Interviewer: A helix-borne tryptophan marks this site on acyl-coenzyme A thioesterase THEM4, from a Bacillota bacterium.

The target sequence is: MDFIDDGKCFACGPRNPIGLKLKFRMDDKGRAVAVFEPGEEFQGFAGVVHGGIVCALLDEAMAWALILRGKLAVTVTLSARFRRPVRVGSKVTVSGELVKSGSARHVLRSEIRDASGELAAEAEGTFLVVSDVQPREVGHEDRT

The starting nanobody is: EVQLVESGGGLVQAGGSLRLSCVASGINIGDGLKAWYRQPPGNERDWVATIQGGSTLYADSVKGRFTVSRDNAKNTLYLQMNSLEPEDTATYYCMDFDHRIWGQGTLVTVSS

The predicted pose of the binder on its target:
């Protein structure tokens, strides 16, 4: 089975019209980091981001810790813990880190911290690497 | 048009050193995430290193031997390869994450 990134990922895809459009960077400890300010379209209860969206943030940060290392992976397990509400309109910092590399499966952790630096949510997951990061599929045929 | 062009590959004896260059056009080498990859003959492409700003990550197999750097004035990314081993034989590629593009590659052959 081929796993293809076509730019429409819900979490980071620039071509997904309803996506989160996360932009991950690398910090000085090799973690994947993104800043996200959730809008009302992502709420569950009024003013509070839906728990499923929180999980998407946590999952994507873990995946990006592998992308920084050149690997595309699929989530095998995801275990999340919600500590504080993530508020609509408030910036959060989402981060992911590689905890342990195995021959087939990798253990990752992620967290979301609110604007005050308090831990809002955290997760651990296992991931299966399925391919290397690939070139963009923009008809690049030896442009001479 | 965004382009990456690698150079500096060649034949070198084990224990030797080489510096690879990746000249960018259409983008700034200092912006965003950049990486080096390599493809050993007959094998899959392997990640070597990632750089953004002053932060770097290296694959375990090259840590301590390879160093990524850049020269923003020349719009060039470098890979300094020291203490080369025959297992380092590969075609080396630089890559830009934002545009998901690769260069054409430069071949490094490390002889015993």
């Amino acid at each position: 089975m081929d796993f293809i990134d076509d730019g429409k990922c819900f979490a980071c895809g620039p071509r997904n019209p309803i996506g989160l459009k996360l932009k991950f960077r690398m910090d000085d400890k090799g973690r994947a980091v993104a800043v996200f300010e959730p809008g009302e379209e992502f709420q569950g209860f009024a003013g509070v981001v839906h728990g499923g969206i929180v999980c998407a943030l946590l999952d994507e940060a873990m995946a990006w810790a592998l992308i920084l290392r050149g690997k595309l992976a699929v989530t095998v397990t995801l275990s999340a813990r919600f500590r504080r509400p993530v508020r609509v309109g408030s910036k959060v910092t989402v981060s992911g880190e590689l905890v342990k590399s195995g021959s087939a499966r990798h253990v990752l952790r992620s967290e979301i911290r609110d604007a005050s630096g308090e831990l809002a949510a955290e997760a651990e997951g296992t991931f299966l690497v399925v391919s290397d990061v690939q070139p963009r599929e923009v008809g690049h045929e030896d442009r001479t | 048009e965004v382009q990456l062009v690698e150079s500096g590959g060649g034949l070198v004896q084990a224990g030797g050193s080489l510096r690879l260059s990746c000249v960018a056009s259409g983008i700034n080498i200092g912006d965003g995430l950049k990486a080096w990859y390599r493809q050993p003959p007959g094998n899959e492409r392997d990640w070597v290193a990632t750089i953004q700003g002053g932060s770097t990550l290296y694959a375990d197999s090259v840590k301590g031997r390879f160093t990524v750097s850049r020269d923003n004035a020349k719009n060039t990314l470098y890979l300094q390869m020291n203490s080369l081993e025959p297992e380092d034989t590969a075609t080396y590629y630089c890559m830009d994450f934002d545009h998901r593009i690769w260069g054409q590659g430069t071949l490094v052959t490390v002889s015993s």

How do they meet?

Designer: Every structure here, and every gain, loss or tie, is computed rather than measured. Numbering is sequential along each chain, not by an antibody scheme. The binder's Phe97, in CDR3, rests against that tryptophan, Trp64, and nearby Ile67. CDR2 spans the target's strand residues Arg25 and Met26 and helical Leu68 and Arg69, with the binder's framework Trp47 and Trp102 extending the interface.

Interviewer: The first round is Q52E. True or false: it binds less tightly than the start.

Designer: True, far less tightly in the prediction. The binder's Gln52, in CDR2, lies against target Arg25 and hydrogen-bonds to the Met26 backbone. Glutamate might seem attractive beside an arginine, yet the variant has no reliable pose. Perhaps a carboxylate fits poorly at that reach.

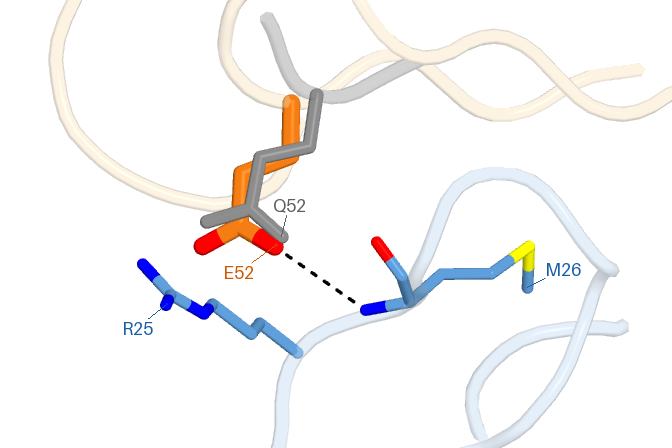
Q52E beside target Arg25 and Met26, with the old side chain gray, the new one orange and target residues blue. Each close-up shows one of several predicted models, with close polar atoms joined by dashes; the text follows the consensus of the predictions, so the two can differ.

Interviewer: Do L57Y, F97Y and R100P together improve recognition?

Designer: No, predicted recognition worsens greatly. The binder's Leu57 touches target Met26, Leu68 and Arg69, while binder Arg100 forms a salt bridge with target Asp5. Proline removes that charge and the tyrosines add bulk, but without a dependable pose, no single mutation can be blamed.

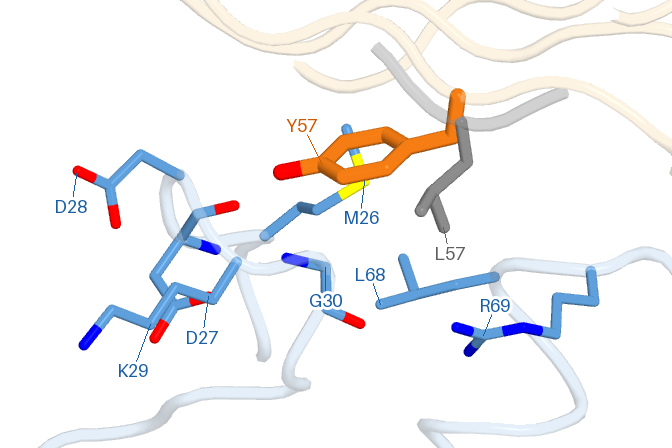
L57Y, overlaid on the earlier pose, near target Met26, Leu68 and Arg69.

Interviewer: Is binding lost with Q52N, M95N and F97Y?

Designer: No, predicted binding increases, making this the running best. The binder's Tyr97 keeps its ring against target Trp64 and Ile67 and adds a hydrogen bond to the Ile67 backbone. Binder Asn52 retains the bond to target Met26 and now also packs against it. Position 95 loses only a glancing contact with target Val133. The tyrosine's bond plausibly helps, but the mutations share the credit.

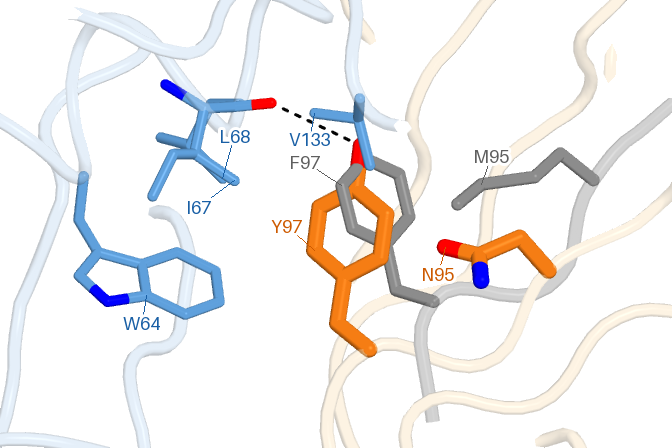
F97Y and M95N with target Trp64, Ile67 and Val133.

Interviewer: True or false: adding L33P and N52Q weakens binding.

Designer: False; it is predicted to tighten, and both carry forward. In CDR1, Leu33 touches target Arg25, Trp64 and Leu68, whereas proline keeps only Leu68. The restored Gln52 makes the same contacts as asparagine. Binder Trp47 gains a backbone hydrogen bond to target Asp132, and binder Glu44 no longer sits near that like charge, suggesting the whole nanobody seats better.

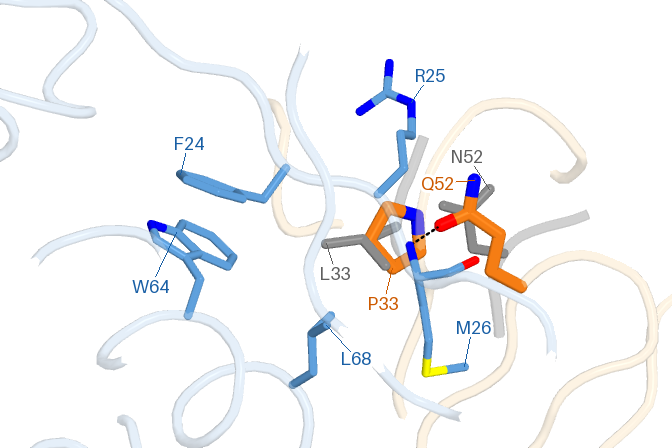
L33P and N52Q with target Arg25, Met26, Trp64 and Leu68.

Interviewer: Do P33L, Q52F and S55G improve recognition?

Designer: No, computed recognition falls sharply, and no convincing pose emerges. In the running best, binder Gln52 and Ser55 hydrogen-bond to the target backbone at Met26 and Asp27, respectively. Phenylalanine and glycine lack polar side chains, which may leave CDR2 unanchored.

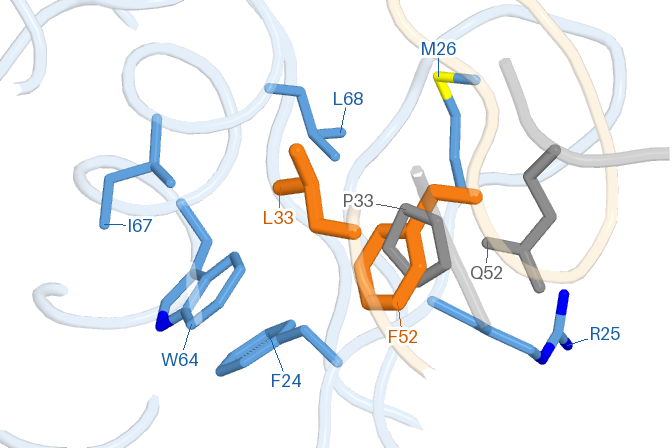
Q52F and P33L with target Arg25, Met26, Trp64 and Leu68.

Interviewer: Is binding lost with Q52W and S55H?

Designer: Yes, predicted binding declines steeply. Both rings can form hydrogen bonds, but they may be too large for positions so close to the target backbone. With no trustworthy pose, crowding remains an inference.

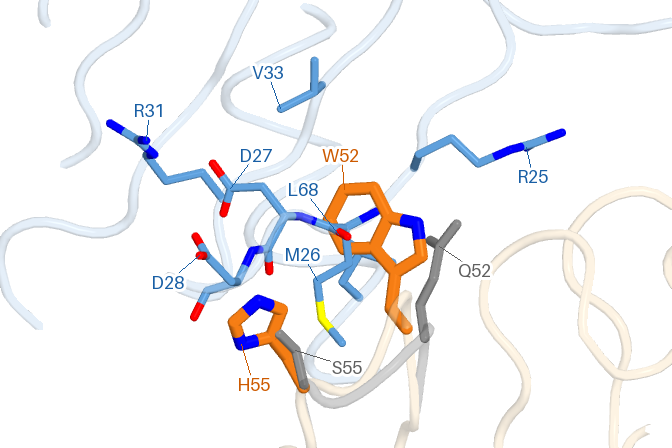
Q52W and S55H, overlaid on the earlier pose, near target Arg25, Met26 and Asp27.

Interviewer: True or false: the S55A, L57M and Y97R variant binds less tightly than the running best.

Designer: True, modelled binding is weaker. Binder Arg97 still touches target Trp64 and Ile67, but trades the Ile67 backbone bond for a salt bridge with target Asp5. The binder's Met57 preserves leucine's contacts, while its Ala55 and Gln52 lose their bonds to the target backbone. The new charge pair apparently cannot cover the losses.

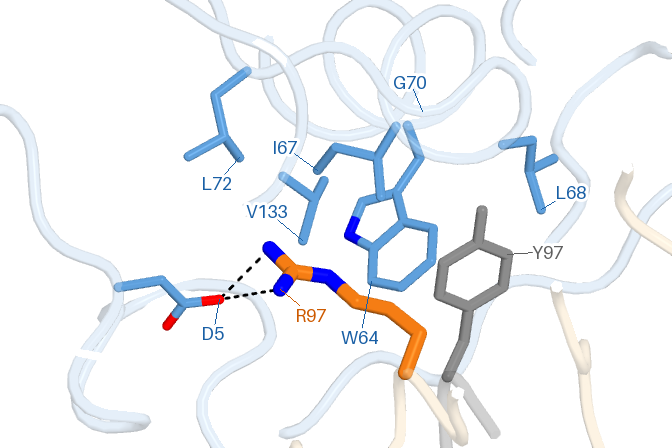
Y97R with target Asp5, Trp64 and Ile67.

Interviewer: Do G32S, S55A and L57M improve recognition?

Designer: No, predicted recognition is about the same, so the running best stays. Binder Ser32, like glycine, only grazes target Arg25. Ala55 exchanges the bond to target Asp27 for contact with Asp28, and Met57 again covers leucine's patch. This points to Y97R as the previous round's problem, though it isn't tested alone.

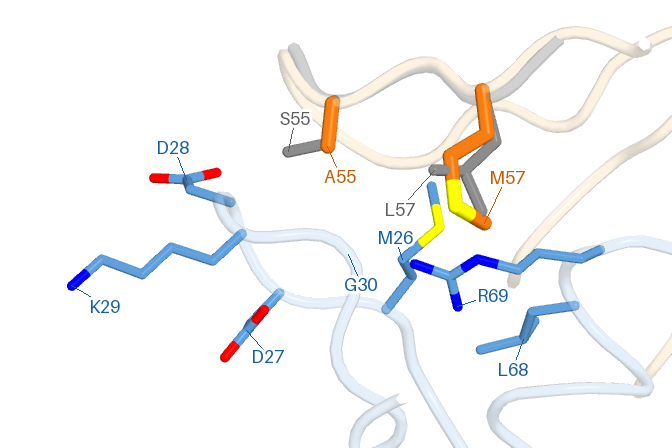
L57M and S55A with target Met26, Asp27, Asp28 and Leu68.

Interviewer: Is binding lost with Q52Y, Y97E and D98Y?

Designer: Yes, the predicted loss is large, leaving no reliable pose. The binder gives up Asp98's salt bridge to target Arg25, replaces the ring against target Trp64 with an acid, and adds bulk at position 52. Any of these could hurt.

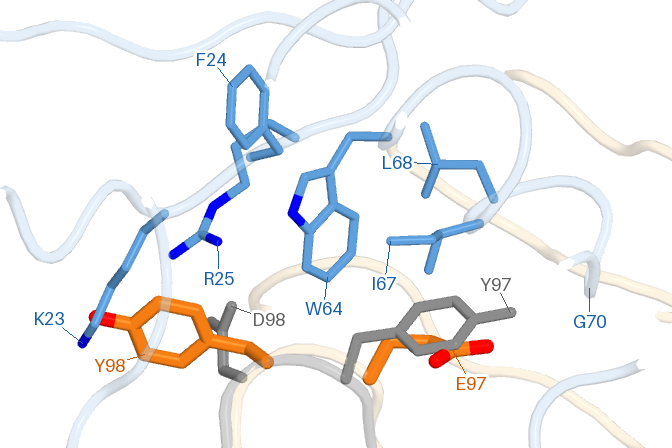
Y97E and D98Y, overlaid on the earlier pose, near target Arg25, Trp64 and Ile67.

Interviewer: True or false: Q52K, S55A and Y97F loosen binding.

Designer: True, by a wide computed margin, and the pose is uncertain. Phenylalanine lacks the hydroxyl to bond with target Ile67, but binder Phe97 and Ala55 each appear in other variants that dock. Suspicion therefore falls on Lys52, a long, positive side chain beside the target's positive Arg25.

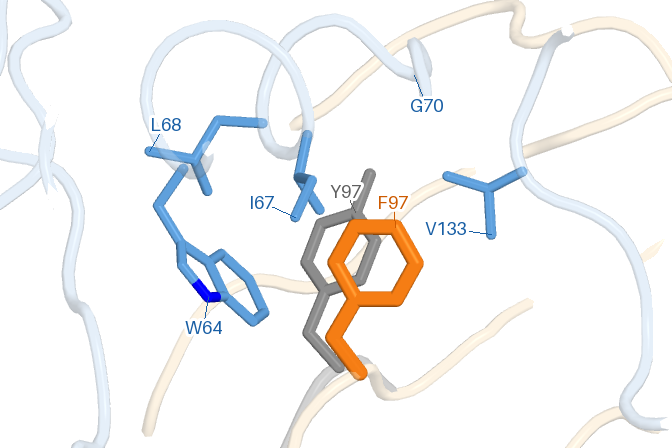
Y97F, overlaid on the earlier pose, near target Trp64 and Ile67.

Interviewer: Does Y97V alone improve recognition?

Designer: No, predicted recognition worsens. Valine still touches target Trp64 but loses both the packing and the hydrogen bond at Ile67. Being hydrophobic seems insufficient without tyrosine's reach and hydroxyl.

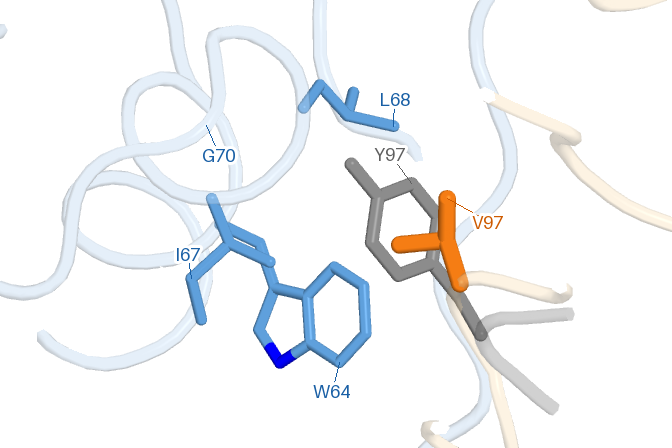
Y97V with target Trp64 and Ile67.

Interviewer: Is binding lost with T50V?

Designer: Yes, modelled binding drops sharply. The binder's Thr50, in CDR2, touches target Met26 and Leu68 and hydrogen-bonds to the Leu68 backbone. Valine has nearly the same shape but no hydroxyl, and keeps only the Met26 contact. Binder Gln52 also loses its bond to Met26. Although binder Tyr97 picks up a bond to Leu68, threonine's hydroxyl appears necessary to seat CDR2.

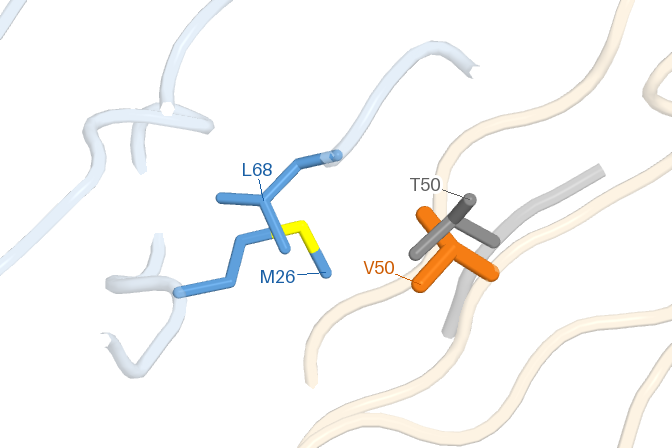
T50V with target Met26 and Leu68.

Interviewer: True or false: G53D, D98R and R100Q weaken binding.

Designer: False; predicted binding is roughly equal, and they aren't carried forward. The salt bridge to target Arg25 passes from binder Asp98 to Asp53, while Arg98 lies against target Lys23. Binder Gln100 loses the salt bridge to target Asp5, and Tyr97 redirects its hydrogen bond there from target Ile67. Gains and losses may cancel.

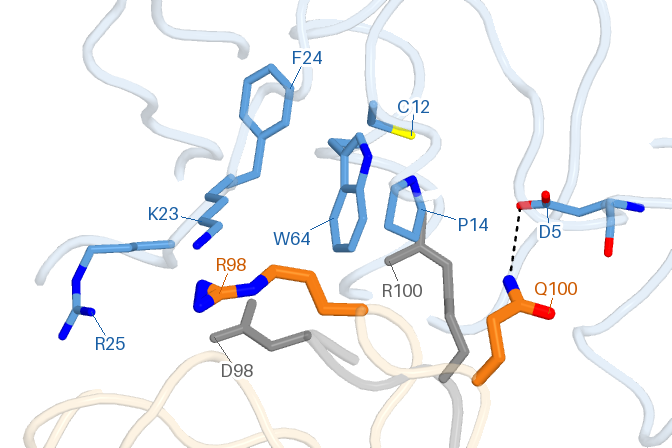
R100Q and D98R with target Asp5, Lys23 and Arg25.

Interviewer: Does Q52L improve recognition?

Designer: No, it is predicted to be much worse, with no settled pose. Leucine is close to glutamine in size, but its side chain cannot hydrogen-bond to the target's Met26 backbone, suggesting that polarity matters here.

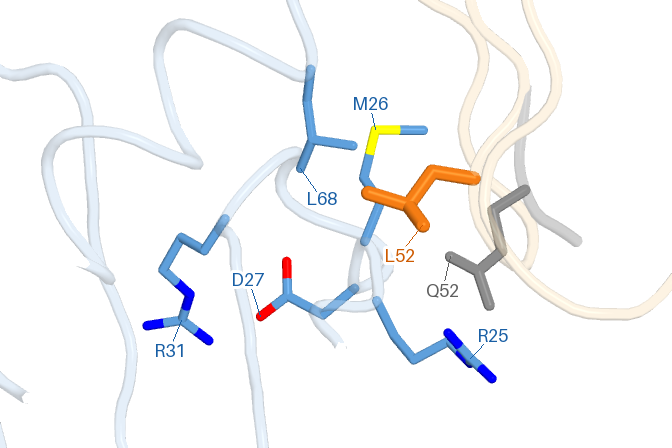
Q52L, overlaid on the earlier pose, near target Arg25 and Met26.

Interviewer: Is binding lost with T50E, S55N and L57S?

Designer: Yes, computed binding falls heavily, without a credible pose. Glutamate puts a longer, charged group where binder Thr50 meets target Leu68, serine removes Leu57's hydrophobic surface, and asparagine may disturb the bond to target Asp27. Their effects can't be separated.

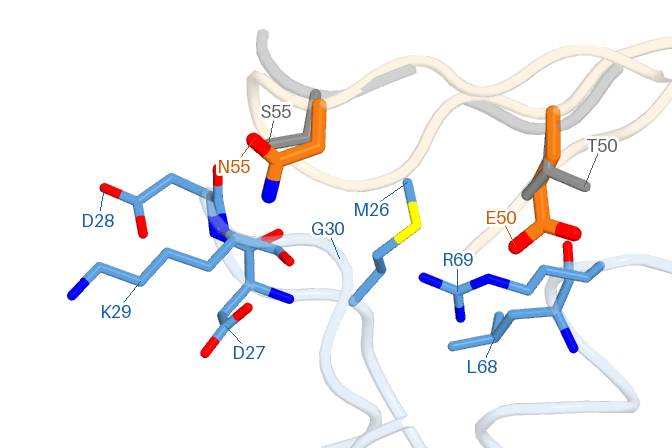
T50E and S55N, overlaid on the earlier pose, near target Met26, Asp27 and Leu68.

Interviewer: True or false: the Q52D variant binds less tightly than the running best.

Designer: False; it is predicted to bind more tightly and becomes the running best. Binder Asp52 keeps the packing against target Arg25 and Met26 and the Met26 backbone bond. Binder Ser55 gains contact with Met26 as Thr50 loses it. These similar contacts don't explain the gain. Since glutamate fares badly, albeit in the starting design, aspartate's shorter reach may matter more than charge alone.

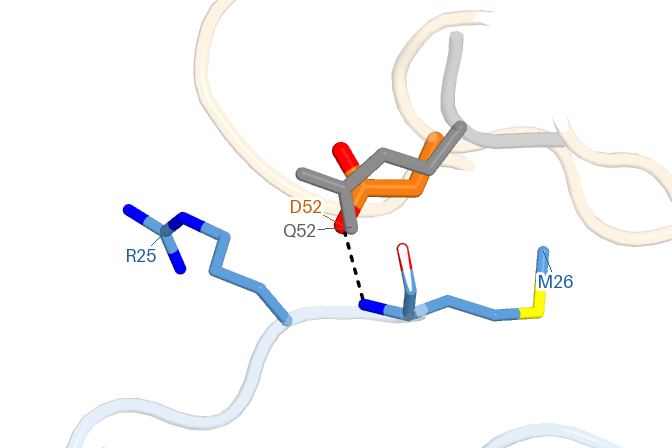
Q52D with target Arg25 and Met26.

Interviewer: Which design ranks highest overall?

Designer: That one, predicted to be far better than the start. It carries L33P, Q52D, M95N and F97Y.

Its sequence is: EVQLVESGGGLVQAGGSLRLSCVASGINIGDGPKAWYRQPPGNERDWVATIDGGSTLYADSVKGRFTVSRDNAKNTLYLQMNSLEPEDTATYYCNDYDHRIWGQGTLVTVSS

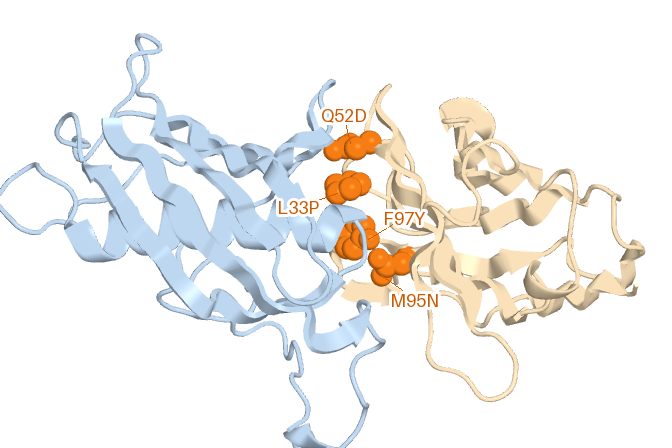
The final complex, with the target pale blue, the binder pale orange and side chains that differ from the start as orange spheres.

Interviewer: What does this target want from a binder?

Designer: The predictions favor hydrogen bonds to its exposed backbone, surrounded by close packing. That means binder Thr50 against target Leu68, binder Tyr97 against target Trp64 and Ile67, and a compact polar residue at binder position 52 against target Met26. Aspartate is preferred there to glutamine, and asparagine is also accommodated.

Around these, the favored binder has proline at 33, a hydrophobic side chain at 57 and its framework tryptophans against the target. Position 55 and the salt bridges to target Arg25 and Asp5 appear more adaptable. The predictions argue against losing the hydroxyl at 50, shrinking 97 to valine, or placing glutamate or leucine at 52. Lysine and aromatic rings at 52 also look unfavorable, though they appear only alongside other mutations.